Target, a bacterial CENP-V/GFA domain-containing protein: MGLTGGCQCGAIRYEVEGDPLTHALCHCIDCRRSAGAPMVAWTMFPTEAIRITGAPTTYASSTHGRRMFCSTCGTGLFYTNDQNLPGITDIQSATFDDPDAVPAQAHVQTADRIGWMENAHELPSFERYPPQD

Starting antibody Fv: VH: EVQLVESGGGLVQPGGSLRLSCAASGFDDFDYYMHWVRQAPGKGLEWVASILNDGSNPSYADSVKGRFTISADTSKNTAYLQMNSLRAEDTAVYYCARGLVRSFIHPFLFLYWGQGTLVTVSS VL: DIQMTQSPSSLSASVGDRVTITCRASQSIDNFLAWYQQKPGKAPKLLIYSAKYRFSGVPSRFSGSRSGTDFTLTISSLQPEDFATYYCQQTGFNPGTFGQGTKVEIK

Predicted starting complex, target first:
Amino acid sequence: MGLTGGCQCGAIRYEVEGDPLTHALCHCIDCRRSAGAPMVAWTMFPTEAIRITGAPTTYASSTHGRRMFCSTCGTGLFYTNDQNLPGITDIQSATFDDPDAVPAQAHVQTADRIGWMENAHELPSFERYPPQD
Amino acid sequence: EVQLVESGGGLVQPGGSLRLSCAASGFDDFDYYMHWVRQAPGKGLEWVASILNDGSNPSYADSVKGRFTISADTSKNTAYLQMNSLRAEDTAVYYCARGLVRSFIHPFLFLYWGQGTLVTVSS
Amino acid sequence: DIQMTQSPSSLSASVGDRVTITCRASQSIDNFLAWYQQKPGKAPKLLIYSAKYRFSGVPSRFSGSRSGTDFTLTISSLQPEDFATYYCQQTGFNPGTFGQGTKVEIK
Repeated sequence: MGLTGGCQCGAIRYEVEGDPLTHALCHCIDCRRSAGAPMVAWTMFPTEAIRITGAPTTYASSTHGRRMFCSTCGTGLFYTNDQNLPGITDIQSATFDDPDAVPAQAHVQTADRIGWMENAHELPSFERYPPQD
Repeated sequence: EVQLVESGGGLVQPGGSLRLSCAASGFDDFDYYMHWVRQAPGKGLEWVASILNDGSNPSYADSVKGRFTISADTSKNTAYLQMNSLRAEDTAVYYCARGLVRSFIHPFLFLYWGQGTLVTVSS
Repeated sequence: DIQMTQSPSSLSASVGDRVTITCRASQSIDNFLAWYQQKPGKAPKLLIYSAKYRFSGVPSRFSGSRSGTDFTLTISSLQPEDFATYYCQQTGFNPGTFGQGTKVEIK
């Protein structure tokens, strides 16, 4: 079963074969700042399993780290590191067309986790907006 | 360009001590596990110990617990294996290896290996 | 500990032969299996990870497959540089245990 996804505006699309090697929620500072989000969900795939349509823009986040995003809509999509992750591409799994197809397995880098995220699941929750009473 | 270089092997008497070093180079400044894997002469491979490169999360095989201590020095990108109370069965080539970053379900996948350092425990 | 049992312990083959090595896990390990190649006096090199994916730079004649707890490394056309010892290893569970090895020798 192949997974598909892409950026918000549709300029960049991808298809991926097979299951991810891992699916983790990363709380590290770099991921939080790069996405502007309290955590980022990553699915690792062999790079050869991914077919991309469109041309993502690349930011060199470290000597070997590359963060790829859509310059039109700003959606973060991929991460590669040819030294730490040889032959592997991370996909931000929230950008899958069906993000429930592959559940997350673990939190990583919780040493950098925003403190209030530890108990985020205990916050009041509403299926839509809170009631106006 | 990625390199792992072991050092510190040698001949030691039973009950003695040695300290092995594994210097890593050519990697980004990223959290990764460093591992020691050993191979007795003419035998197969056995995982010995692991540590995150910042010195946290040490882990040991049962055969070496209490005798060996793994440590790391982030400033030198170097892991160490302090081997105490050495026994004849610890005689082996000791390899250091680097695992896959963020692979919590593949914690023992060894992507890169050093060339090894020989430890001989003999009276 | 999860036992990894390789078969055969050794084999003799000629250049050009198809070689098959099997590895059985004592319990389910999903696809958490790697294959390594080791030449005499050298460190092991990773060949296959996640049961079937070739590591960077590994020739396409190497392939891996899984059927339940049985795993197979296949060399489709043996080359002179492939005479070595091959190890399987389960990668997912502490401790990461290796098979005992399969020596591939020239006939």

The site on the target combines strand residues, including Leu21 to Ala24 and Met44, with loops spanning Ser62 to His64 and Asp82 to Gly87. The antibody approaches mainly through CDR-H1, CDR-H3 and CDR-L2. Numbering is sequential along each chain. All structures and outcomes are computed rather than measured, with each change judged by how a predictive model rates the interface.

## Heavy-chain Phe30 and Arg102, light-chain Ser50

The first mutant combines heavy-chain p.Phe30Leu and p.Arg102Lys with light-chain p.Ser50Gly, and ranks worse than the start. Originally, Phe30 lies against target Tyr79 and Asn84, Arg102 forms a salt bridge with target Asp90, and Ser50 grazes target Leu21. The mutant cannot be placed reliably, and no single replacement can be blamed.

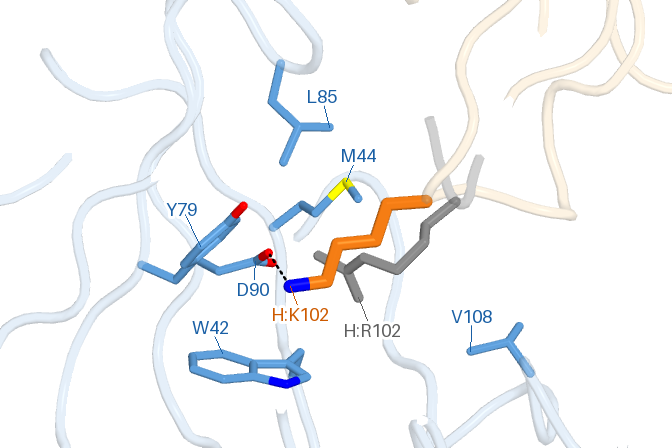
Heavy-chain p.Arg102Lys near target Trp42, Met44 and Asp90, with the old side chain gray, the new one orange and target residues blue. These views use one predicted model apiece and draw its polar contacts as dashes; some don't hold up in repeat predictions, and the text doesn't count them.

## Heavy-chain Gly26

Heavy-chain p.Gly26Ile, in CDR-H1, leaves the ranking about the same. Glycine brushes target His64 and Gln83, whereas isoleucine brushes only Gln83, and nearby heavy-chain Asp28 loses contacts with target Thr63 and His64. This peripheral position seems to accept extra bulk without profiting from it.

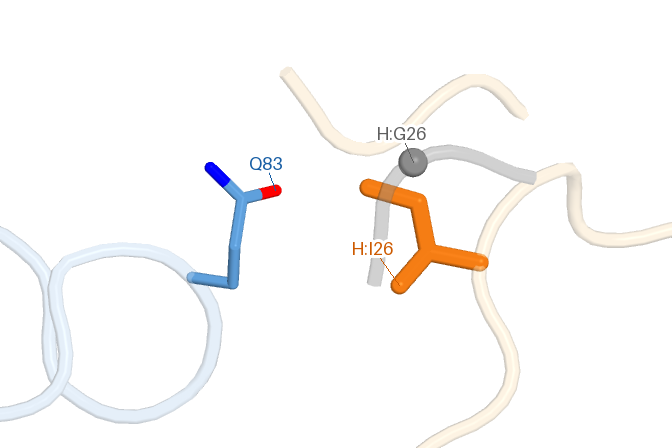
Heavy-chain p.Gly26Ile beside target Gln83.

## Heavy-chain Phe30 and Arg98, light-chain Phe55

Together, heavy-chain p.Phe30Gly and p.Arg98His and light-chain p.Phe55Leu are predicted to diminish binding. Phe30 and Arg98 both meet target Asn84, the arginine through hydrogen bonds, while Phe55 rests on target Pro86. Shrinking all three may leave this target loop poorly held, although the mutant's placement is too uncertain to tell.

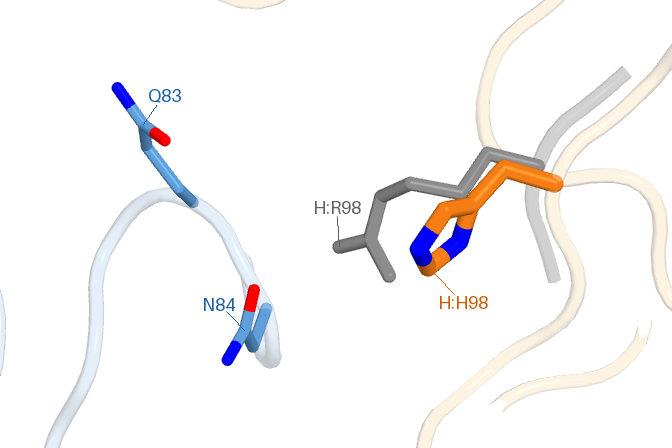
Heavy-chain p.Arg98His near target Gln83 and Asn84.

## Light-chain Ser50

On its own, light-chain p.Ser50Gly makes no appreciable difference to the ranking. The faint contact with target Leu21 disappears and two heavy-chain contacts lapse, while light-chain Arg54 gains a salt bridge to target Glu48. The first mutant's decline therefore probably involves its heavy-chain replacements.

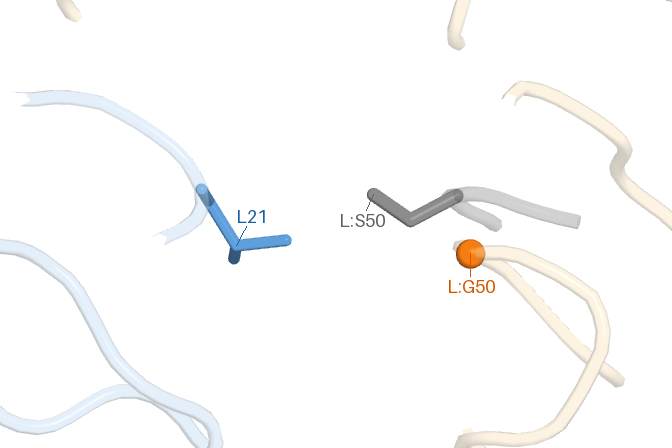
Light-chain p.Ser50Gly beside target Leu21.

## Heavy-chain Phe104

The mutant carrying heavy-chain p.Phe104Ser ranks worse. This CDR-H3 phenylalanine covers target Thr22, His23, Ala24, Gln105 and Ala106. A small, polar serine could hardly span that surface, which may explain why no dependable arrangement of the complex emerges.

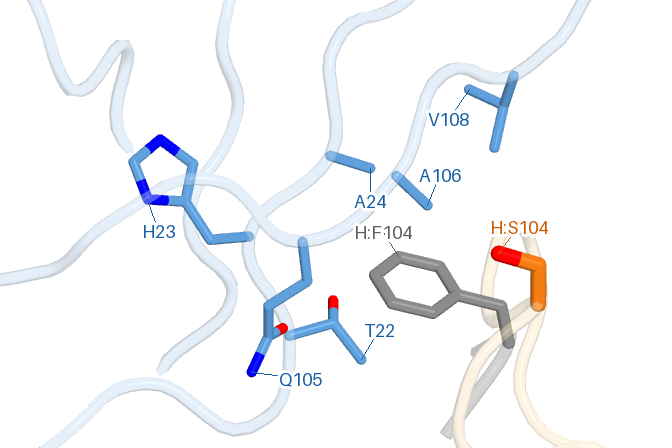
Heavy-chain p.Phe104Ser with target Thr22, His23, Ala24, Gln105 and Ala106.

## Heavy-chain Val101

Heavy-chain p.Val101His is predicted to diminish binding. Valine sits against target Asn84, and with histidine the docking becomes uncertain. A larger, more polar ring may fit poorly between CDR-H3 and the target loop.

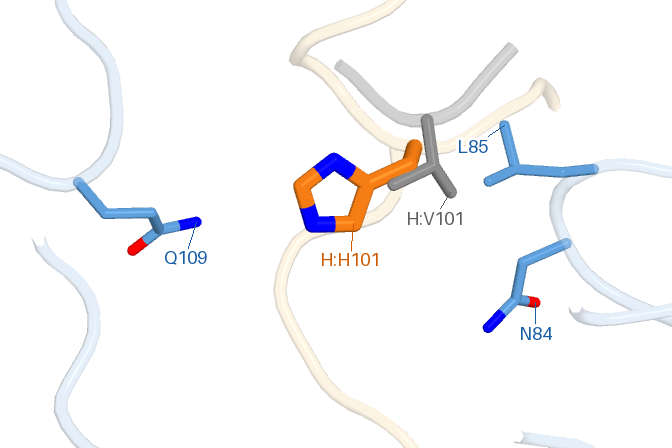
Heavy-chain p.Val101His near target Asn84, Leu85 and Gln109.

## Light-chain Ser56

With light-chain p.Ser56Ile, the design ranks better and becomes the best design so far. Serine makes no lasting contact, but isoleucine reaches target Pro86 and Gly87. The added nonpolar surface plausibly extends the hold of CDR-L2 on this loop, even as heavy-chain Asp28 loses touch with target Thr63.

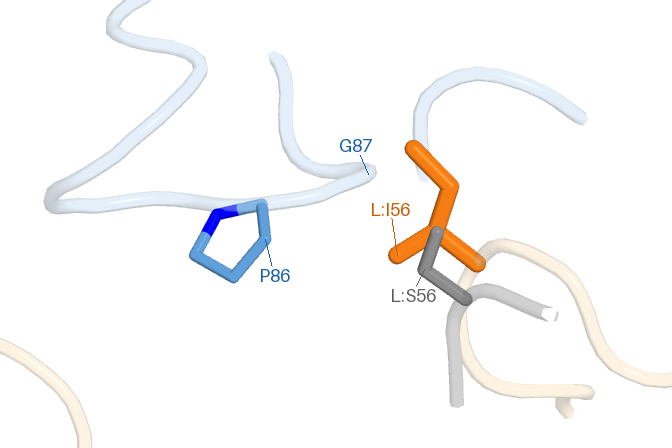
Light-chain p.Ser56Ile beside target Pro86 and Gly87.

## Light-chain Phe55

Light-chain p.Phe55Val ranks far worse than the best design so far. Phenylalanine lies against target Pro86, and with valine the antibody has no reliable placement. Aromatic faces pair well with proline rings, and a short, branched side chain probably cannot substitute.

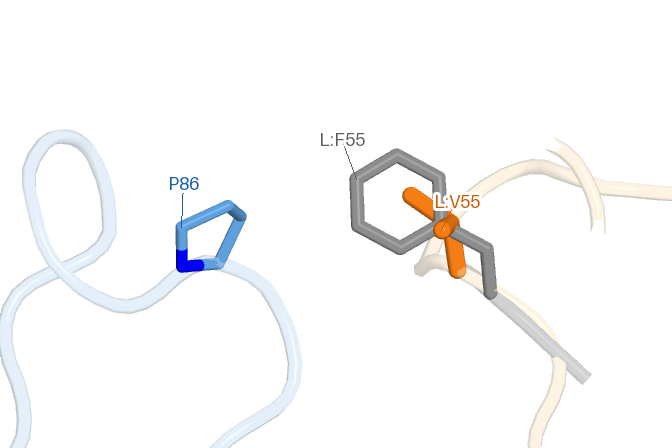
Light-chain p.Phe55Val beside target Pro86.

## Heavy-chain Arg98 and Tyr112, light-chain Phe55

Combining heavy-chain p.Arg98Lys and p.Tyr112Pro with light-chain p.Phe55Trp is predicted to diminish binding sharply. Beforehand, Arg98 hydrogen-bonds to target Asn84, Tyr112 to the backbone of target Gln83, and both aromatic residues flank target Pro86. Proline lacks tyrosine's ring face and hydroxyl, but without a trustworthy model its effect cannot be separated from the others.

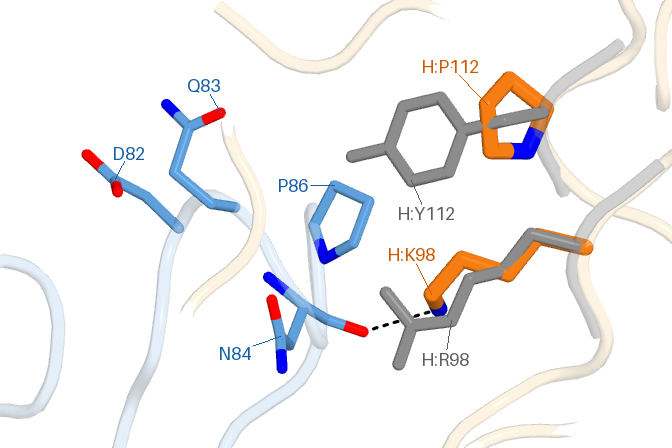
Heavy-chain p.Tyr112Pro and p.Arg98Lys near target Gln83, Asn84 and Pro86.

## Heavy-chain Arg98 and His106

The pair of heavy-chain replacements p.Arg98Tyr and p.His106Tyr ranks better, and both are carried forward. Where arginine hydrogen-bonds to target Asn84, Tyr98 lies against that residue and bonds to its backbone. Tyr106 retains histidine's contact with target Leu21 and adds Thr22. Broader coverage by the rings may help, but neighbouring contacts also shift, and neither replacement is tested alone.

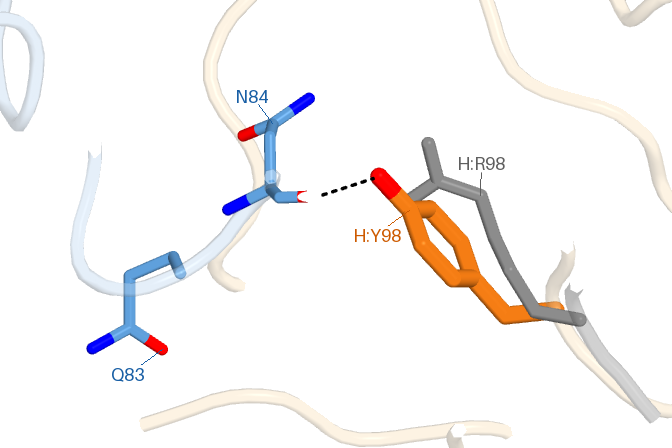
Heavy-chain p.Arg98Tyr near target Gln83 and Asn84.

## Heavy-chain Asp28, light-chain Arg54

Heavy-chain p.Asp28Asn with light-chain p.Arg54Lys ranks far worse, and the complex is no longer modelled with confidence. Asp28 hydrogen-bonds to target Ser62 and Asn81 and to the backbone of His64 and Gly65, whereas Arg54 only skims target Glu48. Exchanging a carboxylate for an amide removes a charge and a hydrogen-bond acceptor, making position 28 the likelier cause.

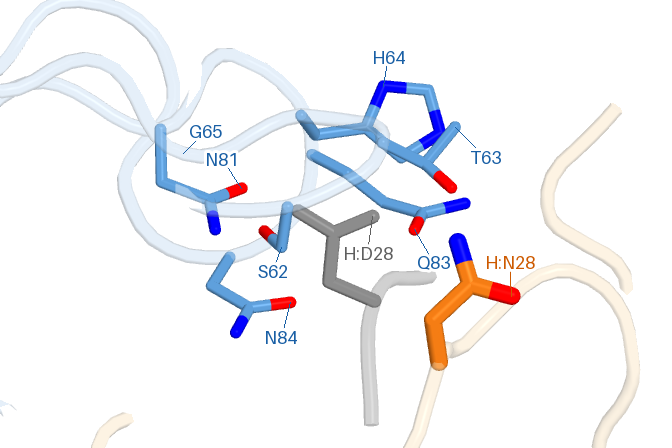
Heavy-chain p.Asp28Asn among target Ser62, Thr63, His64, Gly65 and Asn81.

## Heavy-chain Gly26, Asp28 and Arg102

A mutant with heavy-chain p.Gly26Tyr, p.Asp28Thr and p.Arg102Lys also ranks far worse. Gly26 is marginal to the interface, and Arg102 contacts target Met44 and Asp90. Threonine is unlikely to reproduce the hydrogen-bond network of Asp28, though the unresolved docking leaves all three replacements under suspicion.

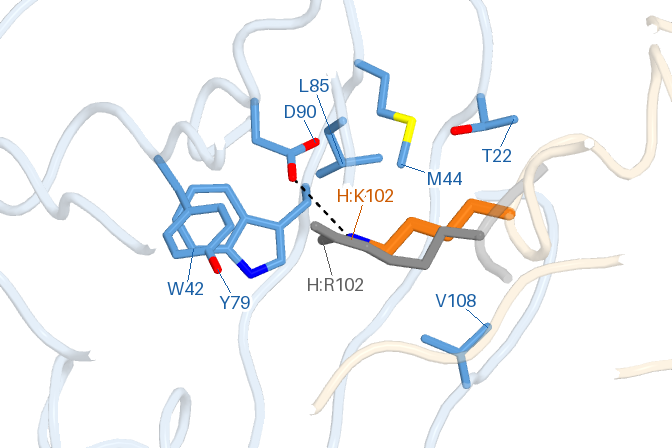
Heavy-chain p.Arg102Lys near target Trp42, Met44 and Asp90.

## Heavy-chain Arg102 and Ile105, light-chain Phe32

Heavy-chain p.Arg102Gly and p.Ile105Leu with light-chain p.Phe32Tyr are predicted to boost binding, giving a new best design so far. Glycine gives up the salt bridge to target Asp90 and only brushes target Thr22 and Met44. Leu105 meets target Thr22 as isoleucine does, and neither residue at light-chain position 32 makes steady contact. These contacts do not explain the gain, but the salt bridge is evidently dispensable here.

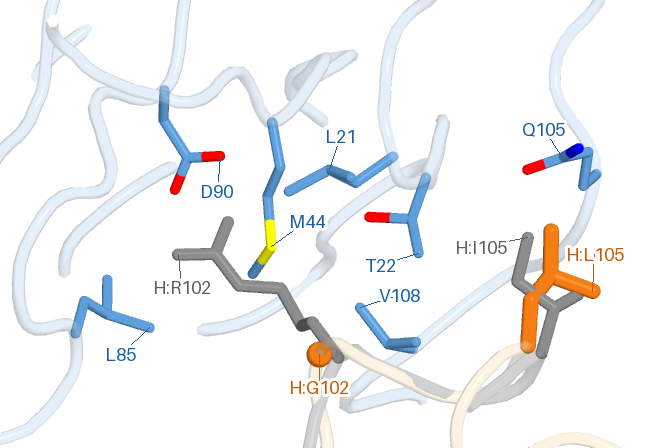
Heavy-chain p.Arg102Gly and p.Ile105Leu near target Thr22, Met44 and Asp90.

## Heavy-chain Ser103

Heavy-chain p.Ser103Leu ranks better and is retained. Serine scarcely reaches target Thr22, whereas leucine settles against target Leu21, Met44 and Ile88. Burying this hydrophobic patch probably outweighs the contact that heavy-chain Tyr106 loses with target Thr22.

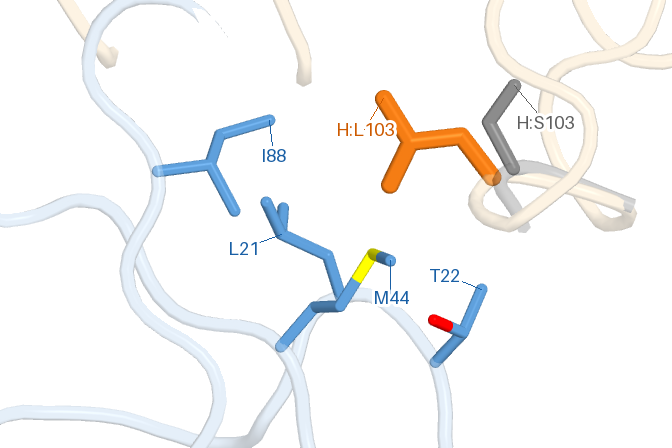
Heavy-chain p.Ser103Leu with target Leu21, Thr22, Met44 and Ile88.

## Heavy-chain Phe27 and Leu100

A steep fall in predicted binding follows heavy-chain p.Phe27His and p.Leu100Arg. Phe27 adjoins target Asn84 and Leu100 adjoins target Leu85, but the mutant finds no convincing placement. Both replacements add polarity, and a charge beside Leu85 may be especially costly.

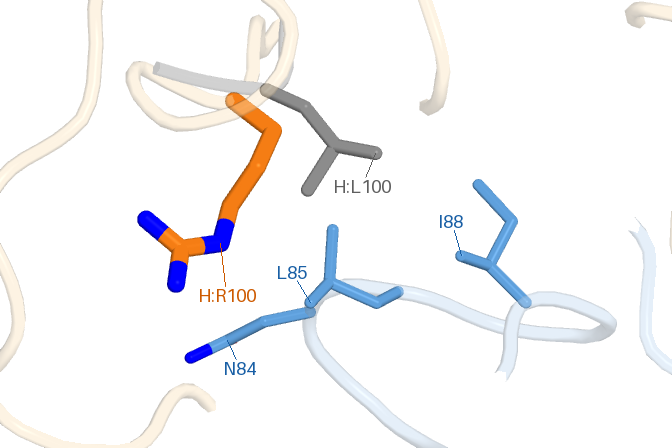
Heavy-chain p.Leu100Arg near target Asn84, Leu85 and Ile88.

## Light-chain Arg54

Light-chain p.Arg54Asn ranks level with the best design so far and is not adopted. Both side chains just graze target Glu48, so the positive charge appears unimportant. This strengthens the inference that heavy-chain p.Asp28Asn underlies the earlier decline seen alongside light-chain p.Arg54Lys.

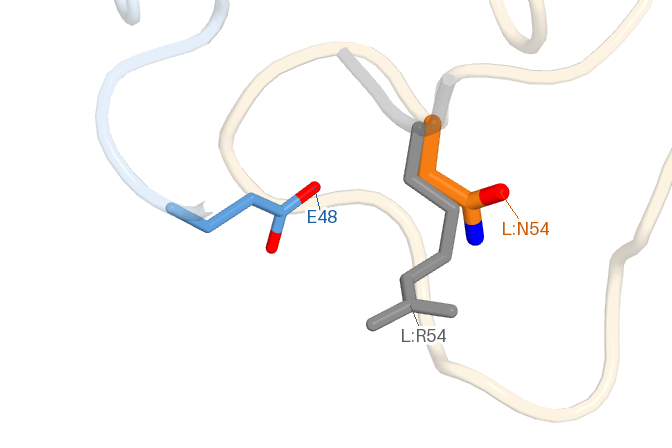
Light-chain p.Arg54Asn beside target Glu48.

## Heavy-chain Leu103 and Leu111

The mutant with heavy-chain p.Leu103Asp and p.Leu111Phe ranks worse. Phe111 preserves leucine's contact with target Pro86, but Asp103 abandons target Leu21, Met44 and Ile88 and only skims Thr22. Heavy-chain Gly102 also loses a backbone hydrogen bond to target Thr22. A carboxylate's poor match to the hydrophobic patch is the more plausible cause.

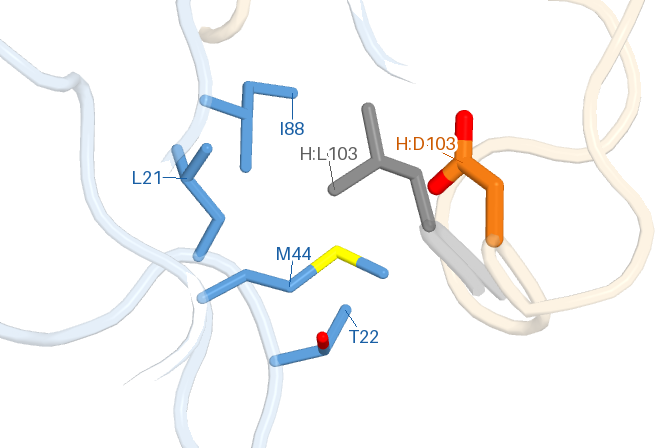
Heavy-chain p.Leu103Asp near target Leu21, Thr22, Met44 and Ile88.

## The resulting design and the target's preferences

The best design overall ranks far better than the start and has a confidently predicted interface. It carries heavy-chain p.Arg98Tyr, p.Arg102Gly, p.Ser103Leu, p.Ile105Leu and p.His106Tyr, together with light-chain p.Phe32Tyr and p.Ser56Ile.

Its sequence: VH: EVQLVESGGGLVQPGGSLRLSCAASGFDDFDYYMHWVRQAPGKGLEWVASILNDGSNPSYADSVKGRFTISADTSKNTAYLQMNSLRAEDTAVYYCAYGLVGLFLYPFLFLYWGQGTLVTVSS VL: DIQMTQSPSSLSASVGDRVTITCRASQSIDNYLAWYQQKPGKAPKLLIYSAKYRFIGVPSRFSGSRSGTDFTLTISSLQPEDFATYYCQQTGFNPGTFGQGTKVEIK

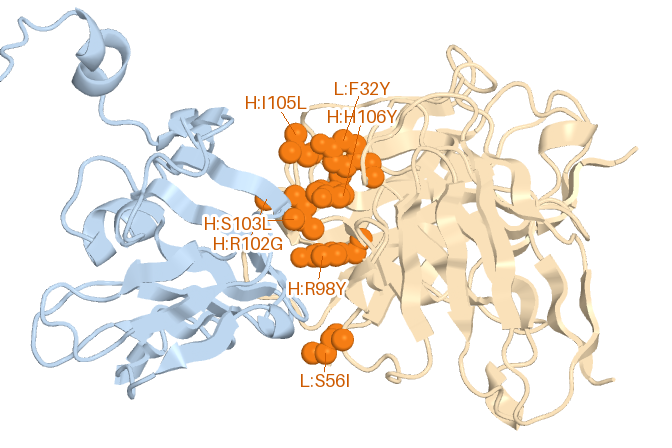
The final complex, with the target pale blue, the antibody pale orange and side chains that differ from the start as orange spheres.

The predictions favor hydrophobic coverage of the target's strands, with leucine at heavy-chain 103 against Leu21, Met44 and Ile88, and phenylalanine at heavy-chain 104 over Thr22, Ala24, Gln105 and Ala106. Around target Pro86 and Gly87, they favor phenylalanine at light-chain 55 and isoleucine at light-chain 56. Valine is preferred to histidine at heavy-chain 101.

Evidence from combined replacements is less direct. It supports aspartate at heavy-chain 28 for hydrogen bonding to the target's Ser62 to Gly65 segment, tyrosines at heavy-chain 98 and 112 for the backbone of target Asn84 and Gln83, and leucine at heavy-chain 100 beside target Leu85. Salt bridges to target Asp90 and Glu48 appear unnecessary. The predictions argue chiefly against shrinking the aromatic side chains at heavy-chain 104 and light-chain 55, removing the carboxylate at heavy-chain 28, and placing charges against the target's hydrophobic surfaces.